Q: What is the target, and where does the binder sit on it?

A: It is an SCP domain-containing protein from a flowering plant. A 71-residue minibinder lies against a mostly helical site, where hydrophobic side chains mix with polar and charged ones. All structures and outcomes here are computed predictions, plausible but untested by measurement.

Q: The target sequence is: MEMRSKFTLGTFLLLSSLVSLSYSYSTDEDSSQLMSRRLLNQASDMSIQQYLIPHNIIREERRLPPLKWSKKLAKFASWWAHKRQADCALIHSNSDYGENLFWGSGKDWKPGDAVAAWAEEKDYYDHKKNTCTKNKDCLHYTQMIWKDSLKIGCAKVVCRSGDTLIGCNYDPHGNVIGQKPF

The starting binder is: MQISRIKLDGATNEEAIEALKAFGEDIAKYFPKYKGDKKIFEKKLPDGKIVYVLRFTIKKTGREVDVEIEL

Would Val65Thr be a step backward for this binder?

A: Yes, predicted binding worsens. Val65, on the binder's fourth strand, rests against the target's Ile53, Ile57 and Glu60, whereas threonine only grazes Ile53. The two are similar in size, so a hydroxyl probably suits this greasy patch less than a methyl does. New contacts elsewhere do not compensate, and the starting design remains the reference, the one to beat.

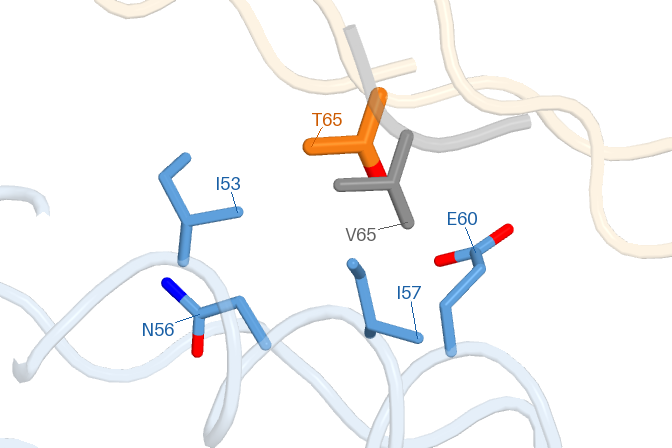
Val65Thr beside target Ile53, Asn56, Ile57 and Glu60, with the old side chain gray, the new one orange and target residues blue. Here and below, any dashes link polar atoms that lie close in one sampled model; the description keeps to bonds found in a majority of the models.

Q: Should the Gln2Ala candidate bind worse than the reference?

A: No, it is predicted to bind better. On the first strand, Gln2 touches target Asn56 and Pro66, and alanine keeps only Pro66. Meanwhile binder Val65 reaches Asn56, and binder Asp26 gains a hydrogen bond to target Gln50. The shorter side chain may let the binder settle more comfortably. Gln2Ala is carried forward.

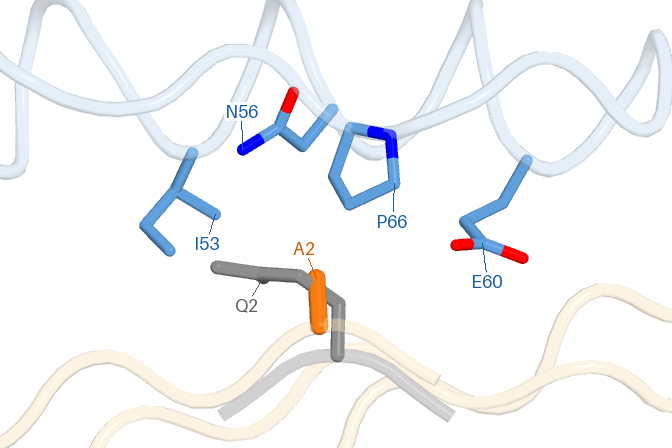
Gln2Ala with target Ile53, Asn56, Glu60 and Pro66.

Q: Hypothetically, would Arg63Pro make the binder worse or better?

A: Worse, by prediction. The binder's Arg63, on the fourth strand, forms a salt bridge with target Glu60 and lies against the target's own Arg63. Proline still touches Glu60 but cannot pair with its charge, and it generally fits strands poorly. Either could explain the loss.

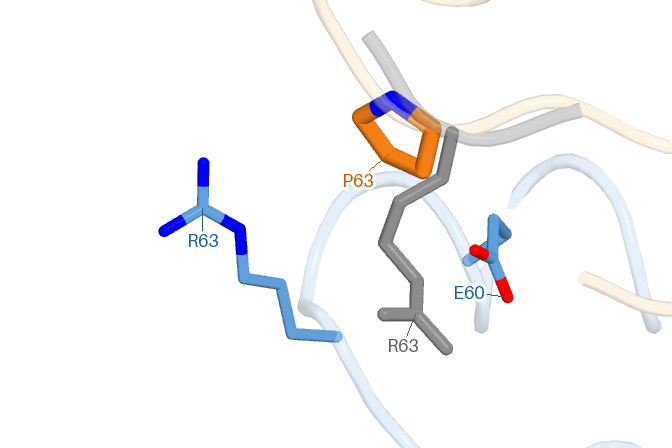
Binder Arg63Pro with target Glu60 and Arg63.

Q: What does Arg63Asp do to the strength of the complex?

A: It weakens the modelled complex. Aspartate forms a salt bridge with target Arg63 but puts a negative charge beside target Glu60. The binder shifts, and its Lys33 loses a salt bridge to target Asp123. Both substitutions at this position suggest that Glu60 is the more useful partner, and arginine stays.

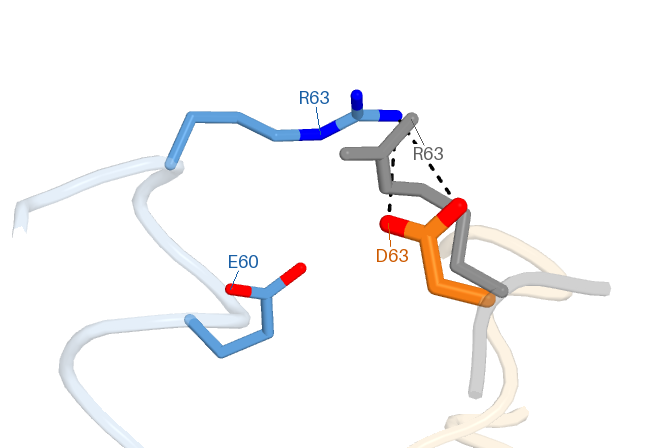
Binder Arg63Asp with target Glu60 and Arg63, the old binder overlaid on the new pose.

Q: Would Ser4Ile be a step backward?

A: Yes, predicted binding worsens sharply. Ser4, on the first strand, hydrogen-bonds to target Gln49. Isoleucine removes the hydroxyl and adds branched bulk, either of which may matter. This candidate cannot be placed reliably on the target, so its contacts are unknown.

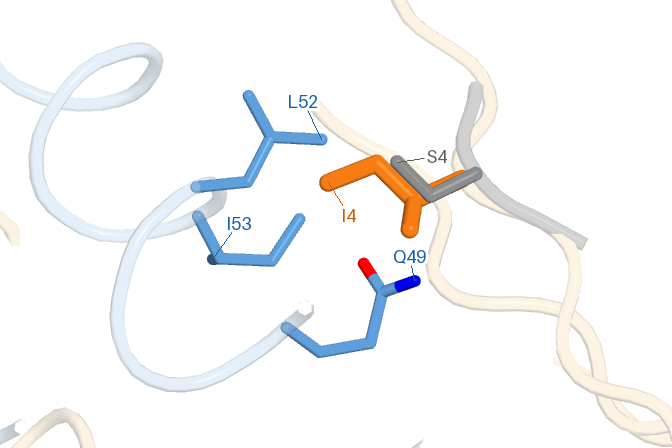
Ser4Ile laid onto the earlier pose, with target Gln49, Leu52 and Ile53.

Q: In choosing what to keep, should we expect Phe56Tyr to bind worse?

A: Yes, it is expected to bind worse than the reference. Phe56, on the third strand, lies against target Ile53 and Ile57, while tyrosine holds no lasting contact. Its hydroxyl is probably unwelcome among those hydrocarbon side chains.

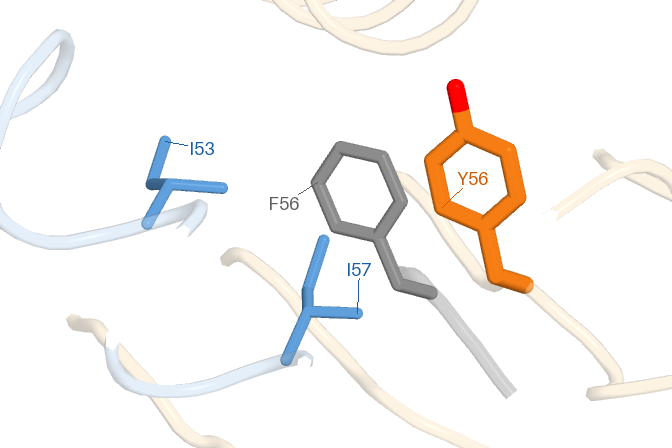
Phe56Tyr with target Ile53 and Ile57.

Q: Would Gly36Leu make binding worse or better?

A: Better, in the prediction. Gly36, on the second strand, has no stable contact, but leucine reaches target Ile57, plausibly burying more hydrophobic surface. The pose also shifts: binder Ile58 meets target Glu60, and binder Arg63 hydrogen-bonds to that residue's backbone. Some contacts go, including binder Tyr34 against Ile57. This candidate becomes the reference.

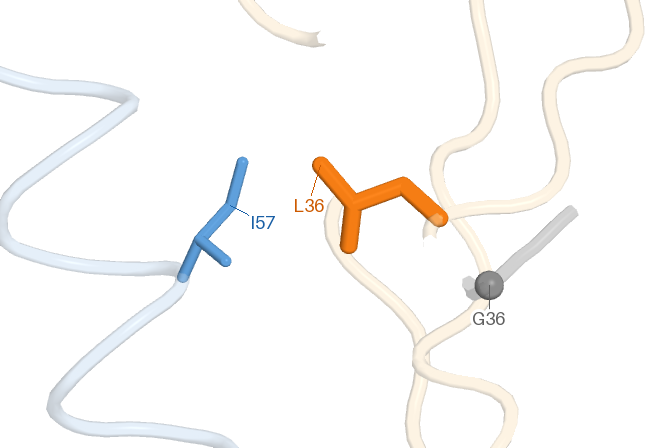
Gly36Leu with target Ile57.

Q: What does Asp9Ala do to the strength of the complex?

A: Nothing notable is predicted. Neither residue makes a consistent contact from this binder loop, which may be why the charge is dispensable. Asp9 stays.

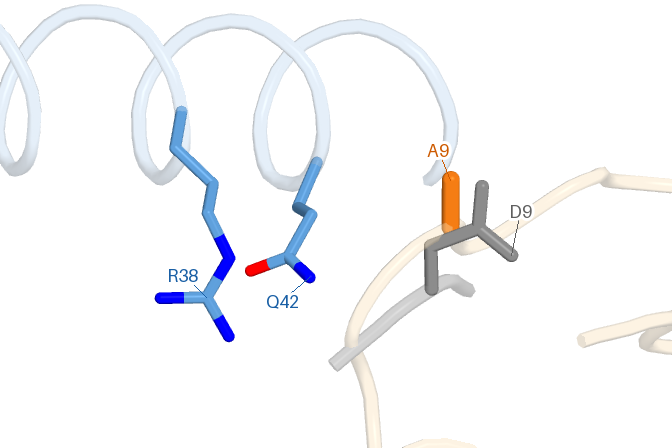
Asp9Ala with target Arg38 and Gln42.

Q: Would Lys7Leu set the binder back?

A: No, the prediction is more like standing still. Lysine and leucine alike only brush target Asp45 from the first strand, apparently leaving little for a hydrophobic side chain to cover. The reference is unchanged.

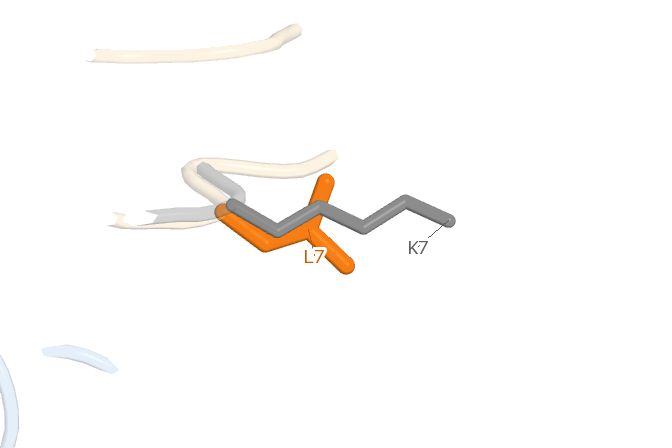
Lys7Leu, the old binder overlaid on the new pose, with no target residue near enough to draw.

Q: Should the Phe31Trp candidate bind worse than the reference?

A: Yes, its computed binding is worse. From a binder loop, Phe31 nestles among target Pro54, Val115, Ala116 and Ala119. Tryptophan trades Ala116 for target Ile58, and the binder moves. The larger ring seems to fit only at the cost of a less favorable pose.

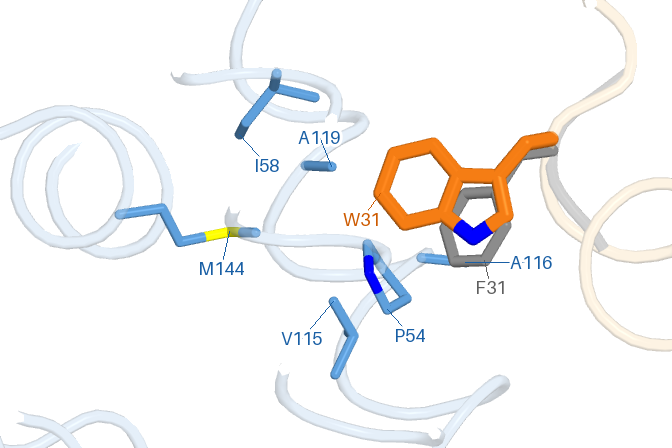
Phe31Trp with target Pro54, Ile58, Val115, Ala116 and Ala119, the old binder overlaid on the new pose.

Q: And would Phe31Asp make it worse or better?

A: Far worse, according to the prediction. Aspartate keeps none of the ring's packing, and binder Ile58 also loses touch with target Ile57. A short, charged side chain probably leaves this hydrophobic pocket unfilled and would be costly to bury there. Phe31 stays.

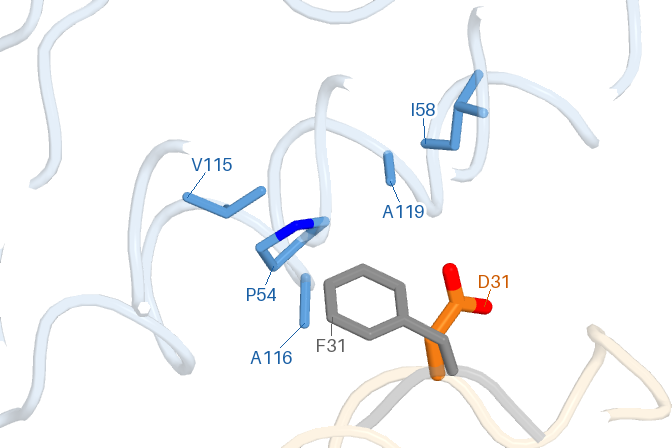
Phe31Asp with target Pro54, Ile58, Val115, Ala116 and Ala119.

Q: How does Lys7Asn affect the strength of the complex?

A: Predicted strength hardly changes, so lysine stays. Asparagine skims target Asp45 just as lysine does. With charged, hydrophobic and neutral polar residues all faring alike, this position looks peripheral.

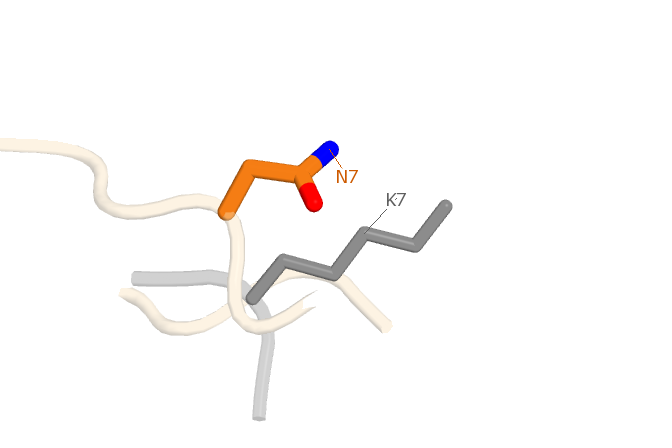
Lys7Asn, with no target residue near enough to draw.

Q: Would Phe56Trp be a step backward?

A: No, modelled binding stays about level. Tryptophan preserves the contacts with target Ile53 and Ile57. The backbone of binder Met1 gains a hydrogen bond to target Glu60, while binder Val65 and Val67 lose Ile53. Phe56 is retained, but room for tryptophan suggests that tyrosine's difficulty is its hydroxyl rather than its size.

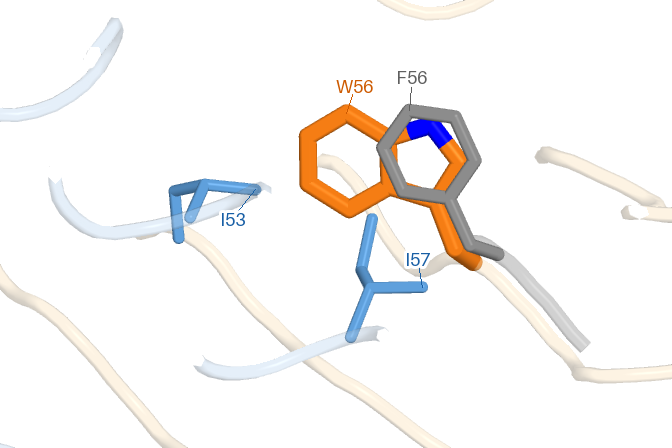
Phe56Trp with target Ile53 and Ile57.

Q: Should we expect the Gly10Glu candidate to bind worse?

A: No, it is expected to bind about as well as the reference. Gly10, in a loop, has no stable contact. Glutamate makes a backbone hydrogen bond to target Arg38, which also gains a salt bridge with binder Glu15. These added contacts do not explain the flat result, and the substitution is not kept.

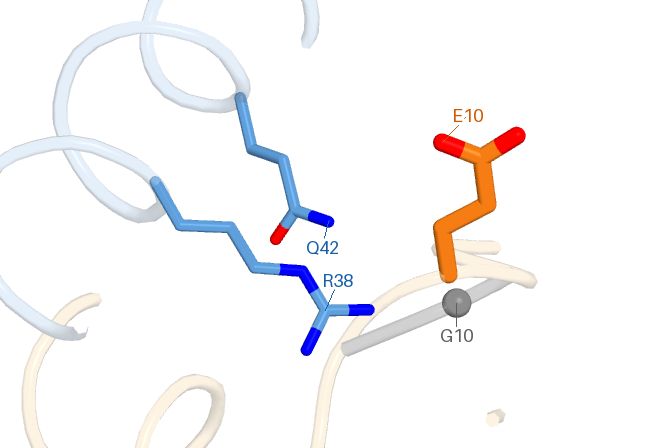
Gly10Glu with target Arg38 and Gln42, the old binder overlaid on the new pose.

Q: Hypothetically, would Met1Arg make binding worse or better?

A: Neither, as modelled. At the start of the binder chain, both residues only graze target Glu60. Arginine forms no salt bridge despite its opposite charge, perhaps because the terminus is mobile. Met1 stays.

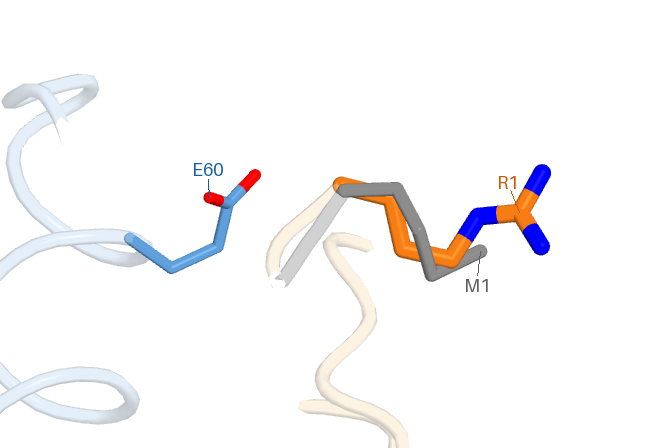
Met1Arg with target Glu60.

Q: What does Tyr30Lys do to the strength of the complex?

A: It strengthens the predicted complex. Tyr30, on the binder's helix, touches target Gly112, Asp113 and Ala116 and hydrogen-bonds to Asp113. Lysine keeps Gly112 and forms a salt bridge with Asp113. Pairing the charges appears to outweigh the lost ring packing, and Tyr30Lys joins the reference.

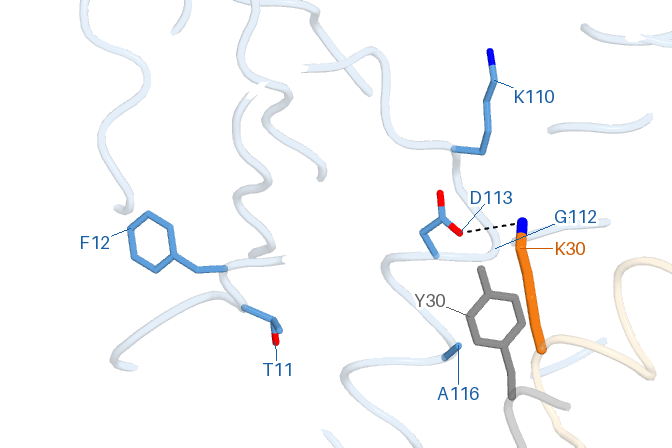
Tyr30Lys with target Lys110, Gly112, Asp113 and Ala116.

Q: Would Val67Leu be a step backward?

A: No, it is a predicted step forward. On the fourth strand, Val67 touches target Ile53, whereas leucine lies against target Gln49. Binder Val65 also loses Ile53. Leucine's longer reach may give a better fit, though the contacts alone do not account for the gain. This substitution is carried forward.

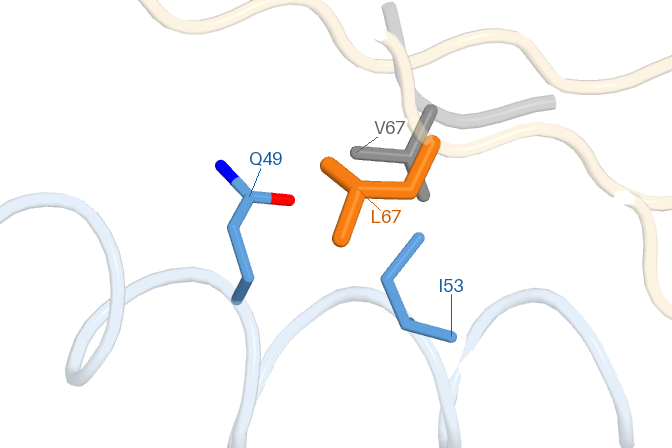
Val67Leu with target Gln49 and Ile53.

Q: Should the Lys33Asp candidate bind worse than the reference?

A: No, predicted binding is about the same. Lys33, in a binder loop, forms salt bridges with target Glu120 and Asp123. Aspartate gives these up and sits near the like-charged Asp123, so the contacts leave the result unexplained. Water may screen these charges. Lys33 stays.

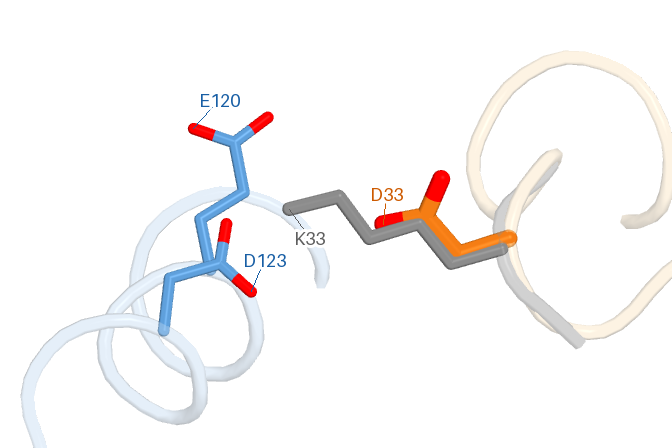
Lys33Asp with target Glu120 and Asp123.

Q: Which candidate comes out best overall?

A: The one combining Gln2Ala, Tyr30Lys, Gly36Leu and Val67Leu. It is predicted to bind far better than the starting design, with a confidently modelled interface.

Its sequence is: MAISRIKLDGATNEEAIEALKAFGEDIAKKFPKYKLDKKIFEKKLPDGKIVYVLRFTIKKTGREVDLEIEL

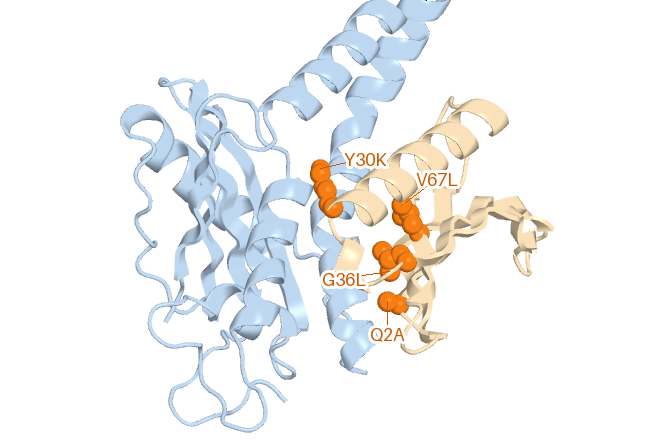
The whole final complex, with the target pale blue, the binder pale orange and side chains that differ from the start as orange spheres.

Q: So what does this target want from a binder?

A: The predictions favor hydrophobic cover for target Ile53 and Ile57, with phenylalanine or tryptophan at binder position 56, leucine at 36 and valine at 65. They also favor Phe31 in the pocket around target Pro54 and Val115, Leu67 against target Gln49, and a small residue at binder position 2. Binder Ile6, Phe23, Ile27 and Ile58 add packing, though no candidate tests them.

Among polar contacts, they favor binder Ser4 with target Gln49, binder Lys30 with target Asp113, and binder Arg63 with target Glu60. Binder positions 1, 7, 9, 10 and 33 tolerate the substitutions tried, so a salt bridge does not automatically help. The predictions argue most strongly against a negative charge at 31 or a bulky hydrophobic residue at 4, and also against hydroxyls at 56 or 65, a larger ring at 31, and proline or aspartate at 63.